Researcher: The target is Fdx4 from Desulfobacterales: MSYTIKDECIGCEVCKRLCPVDAIYGEKETVQKIDDALCIDCGACGKICPKGAIYDNFGVQCEIVKRSKWDRPRFNLSQCTACLSCVEICPVQCILIPDIETVEKDRLYPYLDDNKICIGCGFCELKCPVEAITMIS

The starting nanobody, numbered sequentially like the target, is: QVQLVESGGGLVQAGGSLRLSCAASGYSIKYLNMGWYRQAPGKERELVAGIYARGGETYYADSVKGRFTISRDNAKNTVYLQMNSLKPEDTAVYYCAAVDIFDPREMYWGQGTQVTVSS

Co-folded model of the target and the binder:
């Protein structure tokens, strides 16, 4: 069960513009809808909705979170194995690897490109096989 | 597919405690949002407690806050519901439920375990 939008929605479309997979649809100023075939459960829409109109997998009403307080990954490179699973899972592609031409080939460690692109979903932390990533605000 | 098996239900006197277990197979609970629902006779199924895969956050219904604790053990692939200070109104069939955060289209359900609280 994906996230759902209920009747508190005023159709402001902030969630639609944020969705990394374009799963949100509807006419302006009407109740928007989430396509459950496209939704990836990132939770970003729930954190941005000014009306609390978005409900999570359990049907729990999501609470708005100020954008500056959204979590971002921090990398512990001493534990990192450079497997790059975090790069592959990131829905907004905000985790990059250095250019191979500028670093030693066995030091292609991930880094956060621009934290204003990150939506705080935590998928990188979850997919890290060695727990080298911690989500912090 | 994810399979969920509940255990630990039974009959208990008011004020007593029970611990429910939900053993998952076919998938790691690390990637599951998991919860406990209950359904009393003649009532709708309701969410009691949830534990989220991302960050390990928990949710509790107001009626059980302070009395129930949800937890997980990834090594045993099992989620628990510790139920303390039980009341007759906690009597219900308790269901374990799970959502795969990478394929959230389905909710997986256990078969349920009966909890009966006598006065």
């Amino acid at each position: 069960m994906s996230y759902t939008i209920k009747d508190e929605c005023i159709g402001c479309e902030v969630c639609k513009r944020l969705c990394p997979v374009d799963a949100i649809y509807g006419e302006k100023e009407t109740v928007q809808k989430i396509d459950d075939a496209l939704c990836i459960d990132c939770g970003a829409c729930g954190k941005i909705c000014p009306k609390g109109a978005i409900y999570d997998n359990f049907g729990v009403q999501c609470e708005i979170v100020k954008r500056s307080k959204w979590d971002r990954p921090r990398f512990n490179l001493s534990q990192c194995t450079a497997c790059l699973s975090c790069v592959e899972i990131c829905p907004v592609q905000c985790i990059l690897i250095p250019d191979i031409e500028t670093v030693e080939k066995d030091r292609l460690y991930p880094y956060l490109d621009d934290n204003k692109i990150c939506i705080g979903c935590g998928f990188c932390e979850l997919k890290c096989p060695v727990e080298a990533i911690t989500m912090i605000s | 597919q994810v399979q969920l098996v509940e255990s630990g239900g039974g009959l208990v006197q008011a004020g007593g405690s029970l611990r429910l277990s939900c053993a998952a197979s076919g998938y790691s609970i690390k990637y599951l949002n998991m919860g406990w629902y209950r359904q009393a006779p003649g009532k709708e199924r309701e969410l009691v407690a949830g534990i989220y895969a991302r960050g390990g956050e928990t949710y509790y219904a107001d009626s059980v806050k302070g009395r129930f604790t949800i937890s997980r053990d990834n090594a045993k692939n099992t989620v628990y519901l510790q139920m303390n200070s039980l009341k007759p109104e906690d009597t219900a069939v308790y269901y374990c439920a799970a959502v795969d955060i990478f394929d959230p289209r389905e909710m997986y359900w256990g078969q349920g375990t009966q909890v009966t609280v006598s006065s």

Modeller: All structures and outcomes here come from a structural model, so they are plausible predictions that remain unverified.

Researcher: What do I51F and Y52L do in the nanobody's CDR2?

Modeller: They come out far behind the start, our reference, with no reliable pose. Y52 originally hydrogen-bonds to target D56 and lies against target F58, which I51 only grazes. Leucine has neither ring nor hydroxyl, though the bulkier F51 could also be responsible.

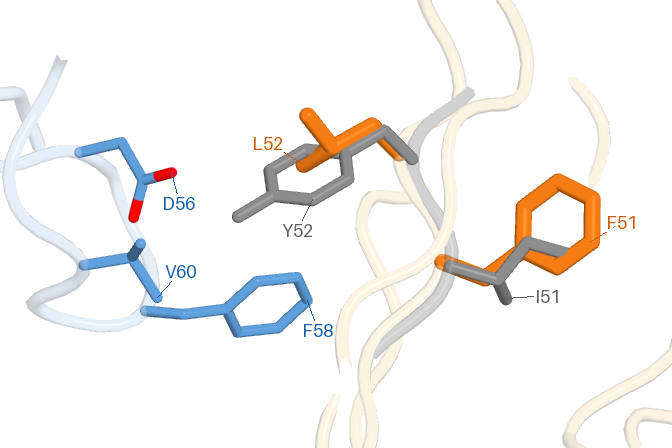
Y52L and I51F overlaid on the earlier pose near target D56, F58 and V60, with old side chains gray, new ones orange and target residues blue. Throughout, dashed lines are the polar contacts of just the one model drawn; the text goes by what most predictions agree on, which may be fewer bonds.

Researcher: What about N33V in CDR1, with F102E and P104H in CDR3?

Modeller: This step also falls far behind, without a trustworthy pose. In the reference, N33 hydrogen-bonds to target N57, F102 rests on target F123 and K127, and P104 makes backbone bonds to target M1 and S2. Losing an amide, an aromatic ring or proline's rigidity could each hurt.

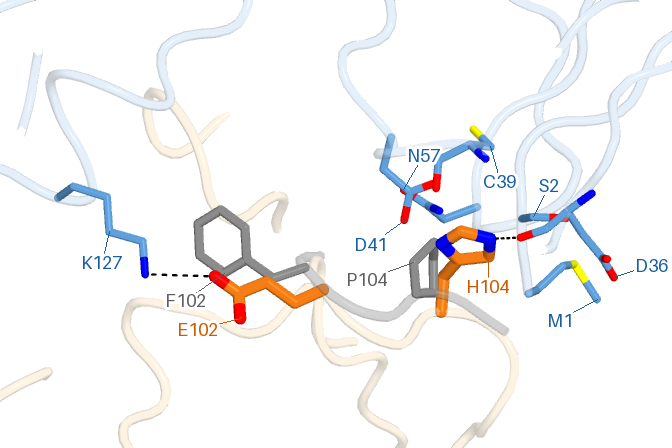
P104H and F102E near target M1, S2, D41 and K127.

Researcher: And G35L, I51F and R54H?

Modeller: Far behind, and again the model cannot place the binder with confidence. R54 in CDR2 hydrogen-bonds to target Y3 and the backbone of D41 and C42, a reach histidine probably lacks. The other changes add bulk where the binder skims target F58, so blame is uncertain.

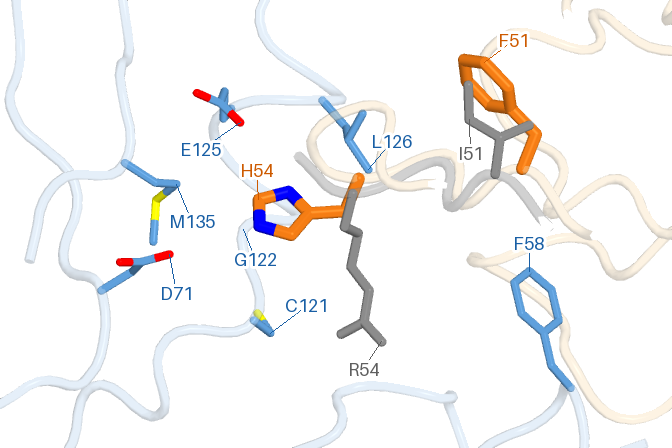
R54H and I51F near target F58, C121, G122 and L126.

Researcher: How do Y52F and V99A fare?

Modeller: The prediction puts them far behind, with no dependable pose. Phenylalanine lacks the hydroxyl that likely bonds to target D56, while alanine shortens a CDR3 side chain resting on target N57.

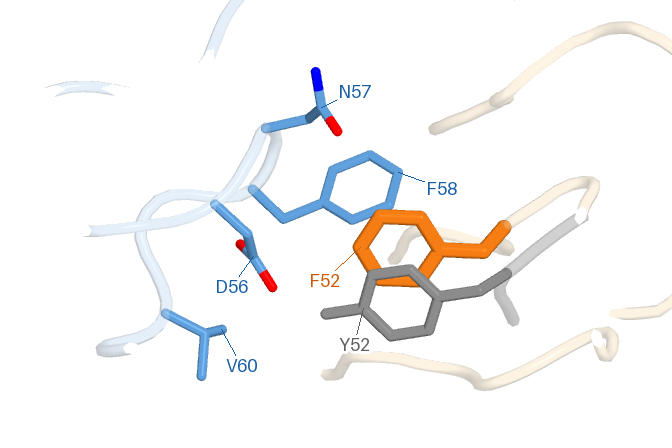
Y52F near target D56, N57 and F58.

Researcher: What happens with N33Q and Y52W?

Modeller: They come out behind. Q33 keeps the bond to target N57 and the contact with F58. W52 gives up target D56 and F58 and leans on V60, suggesting that tyrosine fits this spot better.

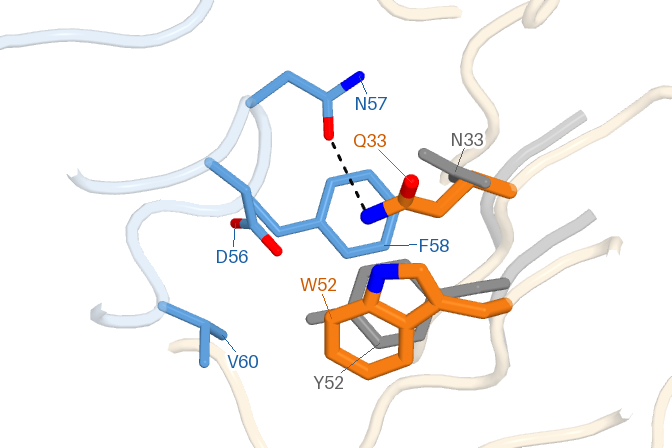
Y52W and N33Q near target D56, N57, F58 and V60.

Researcher: Next are E57R in CDR2, and I101V and R105H in CDR3.

Modeller: This step comes out ahead and becomes the reference. V101 settles onto target F123 and L126, where isoleucine made only glancing contacts. H105 hydrogen-bonds to the backbone of target M1 and D36 and rests on A37, all of which arginine merely brushed. R57 puts a positive charge near target D56, replacing a negative one. Some hydrogen bonds elsewhere disappear, and no single change can take the credit.

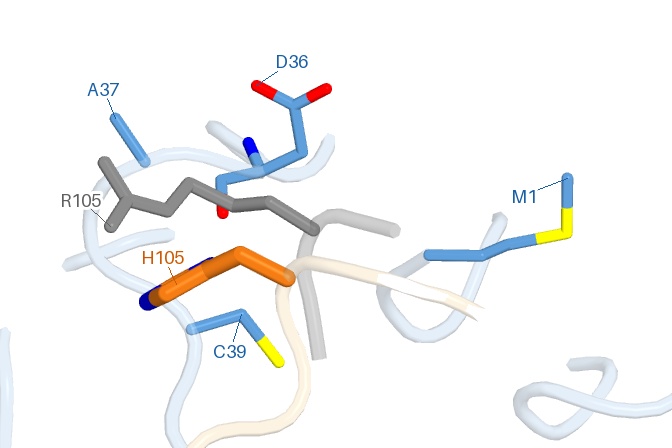
R105H near target M1, D36 and A37.

Researcher: What about M34I in CDR1 and E106Y in CDR3?

Modeller: The pair moves ahead, so both changes are carried forward. The contacts don't explain it: before and after, position 34 only skims target F58, and 106 only skims target M1.

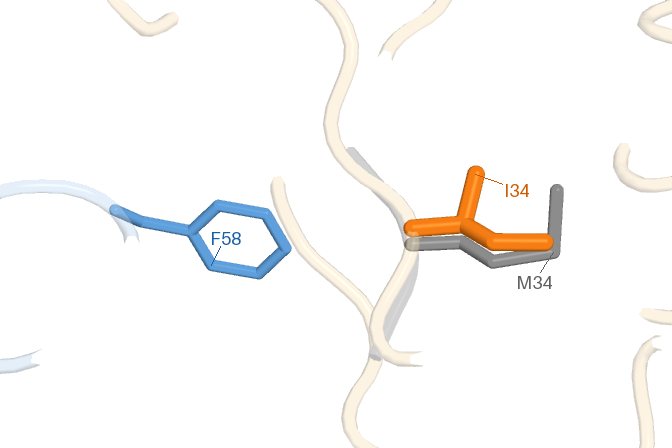
M34I beside target F58.

Researcher: Then K30R, V101I and M107I?

Modeller: They land far behind. R30 in CDR1 gains a bond to the backbone of target L126, but in CDR3, I101 loses target F123 and I107 loses target F58. Those hydrophobic contacts may matter more than the added bond.

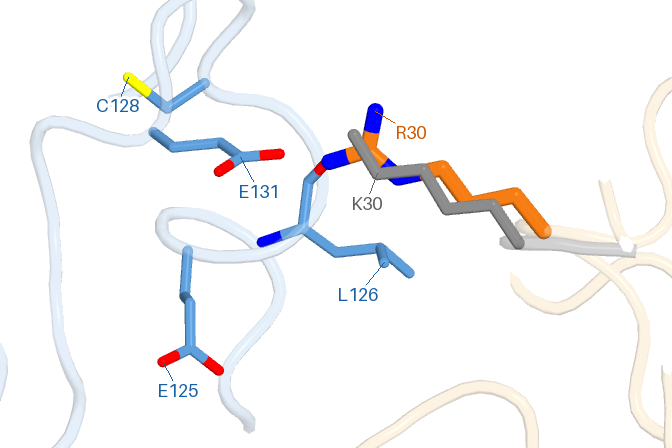
K30R near target E125 and L126.

Researcher: How does the design respond to I29V in CDR1 and F102W?

Modeller: It comes out ahead, giving a new reference. W102 touches the same target residues as phenylalanine, I89, F123, L126 and K127, and its larger ring may cover this greasy helical patch more fully. R54 also gains contact with target L126. Position 29 stays off the target, though an indirect effect remains possible.

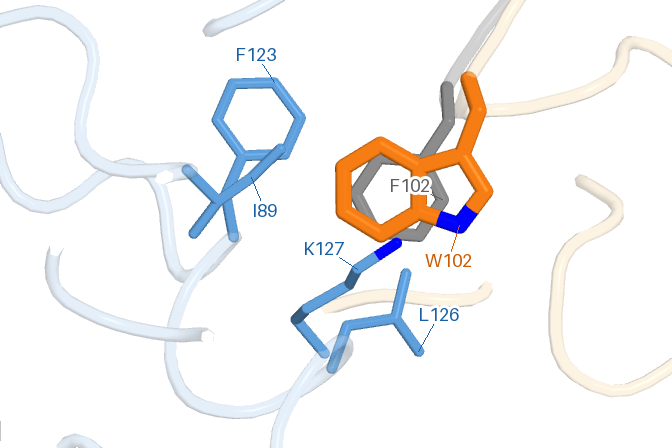
F102W against target I89, F123, L126 and K127.

Researcher: What do R57K and V99A do together?

Modeller: They fall behind. In the reference, R57 forms a salt bridge with target D56. Lysine keeps the charge but loses the bridge, perhaps for lack of reach. A99 lets go of target N57, and the bond from binder N33 to that residue goes too.

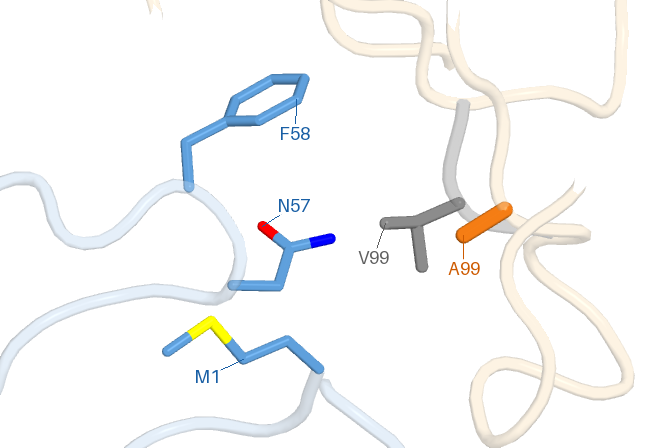
V99A near target N57 and F58.

Researcher: And Y31N and I34L in CDR1, with H105R?

Modeller: The prediction is about level, so the reference stays. N31 keeps little of tyrosine's contact with target L126, and L34 still grazes target F58. R105 trades target D36 and A37 for a backbone bond with M1. These positions seem tolerant, unless the effects cancel.

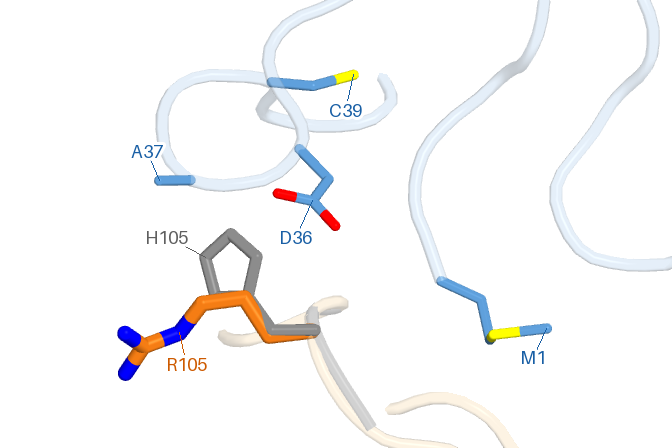
H105R near target M1, D36 and A37.

Researcher: What about Y59N in CDR2 with V101M?

Modeller: That comes out behind. N59 still touches target V60, but M101 keeps only target L126 and loses F123, as isoleucine did. Compact valine seems to fit both best. Binder Y37 and M107 also slip off target F58.

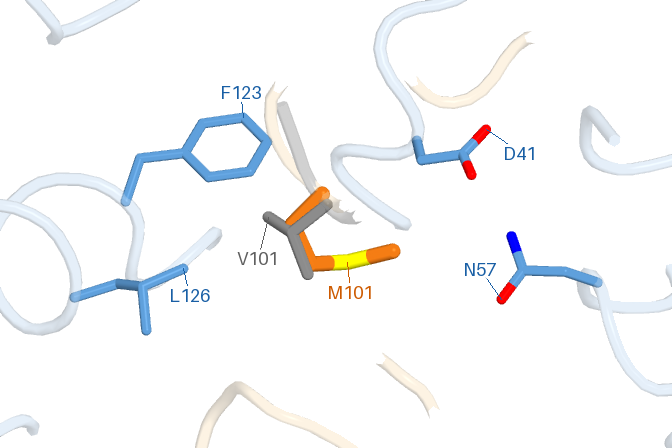
V101M near target F123 and L126.

Researcher: How about Y31R, W102N and H105L?

Modeller: They drop far behind. R31 leaves target L126, and small, polar N102 abandons the whole patch tryptophan covered. L105 retains contact with target D36 and bonds to the M1 backbone. Since positions 31 and 105 tolerated other changes, I suspect mainly the lost tryptophan.

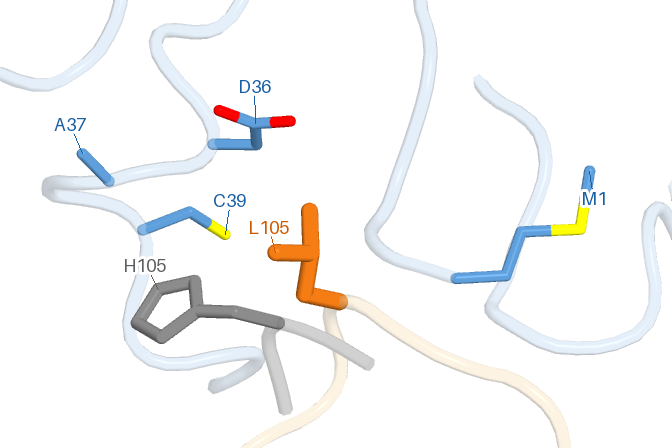
H105L near target M1, D36 and A37.

Researcher: What follows from K30N, G55R and Y59L?

Modeller: The variant comes out behind. R55 in CDR2 gains a salt bridge to target E125 and a bond to the M135 backbone. R54 also pairs with target E125, but loses its bonds to the D41 and C121 backbone, possibly a poor trade. N30 keeps little of lysine's contact with target L126, while L59 holds target V60 and adds F58.

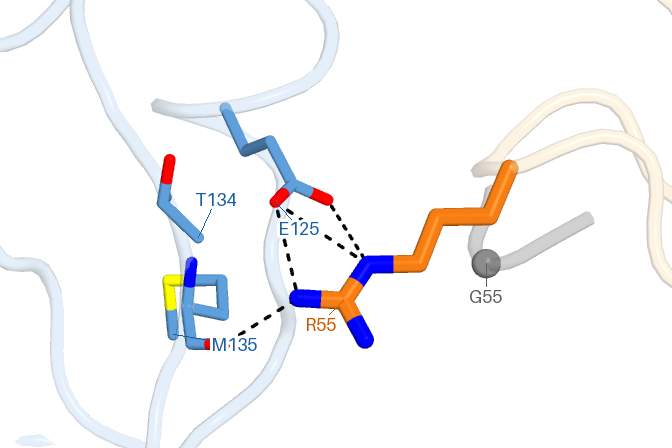
G55R near target E125 and M135, with the old binder overlaid on the new pose.

Researcher: And Y59G with M107Y?

Modeller: The prediction leaves them far behind. Glycine has no side chain to lay on target V60. Y107 bonds to the backbone of target M1 but loses F58, which methionine's flexible chain also reached. Binder Y37 loses that ring too, so this side of the interface appears to loosen.

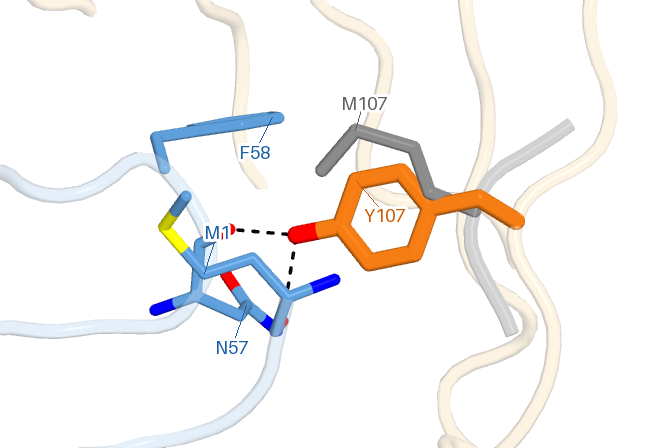
M107Y near target M1 and F58.

Researcher: Which design is best overall?

Modeller: The one carrying I29V, M34I, E57R, I101V, F102W, R105H and E106Y, which comes out far ahead of the start with a confidently predicted interface: QVQLVESGGGLVQAGGSLRLSCAASGYSVKYLNIGWYRQAPGKERELVAGIYARGGRTYYADSVKGRFTISRDNAKNTVYLQMNSLKPEDTAVYYCAAVDVWDPHYMYWGQGTQVTVSS

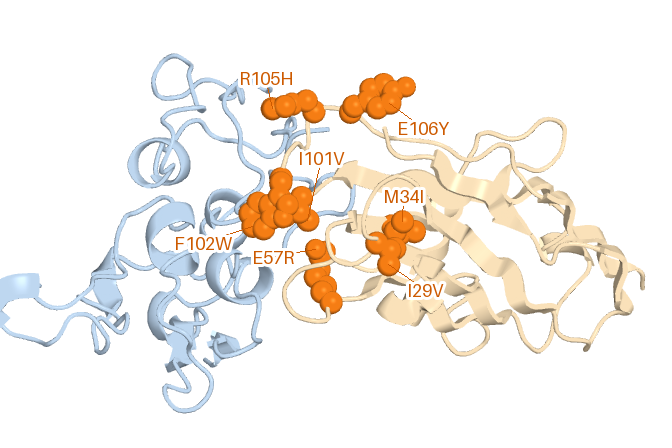
The whole final complex, with the target pale blue, the binder pale orange and side chains that differ from the start as orange spheres.

Researcher: What does this target want from a binder?

Modeller: The predictions favor covering two hydrophobic areas, though all the evidence comes from combined changes. The helical patch around target F123 and L126 suits a large aromatic at binder position 102 and a compact valine at 101. The loop around target F58 suits Y52, framework Y37 and L47, and a flexible M107, with Y59 on target V60.

Polar groups complete the fit: binder Y52 and R57 meet target D56, N33 bonds to target N57 beside V99, and R54 reaches the target backbone at D41 and C121. P104 and H105 hold the backbone at target M1 and D36, though 105, like 31 and 34, seems to allow alternatives.

The predictions disfavor replacing Y52, making 102 small or polar, enlarging 101, trimming 59 or 99, and gaining new polar bonds at the expense of contact with target F58 or F123.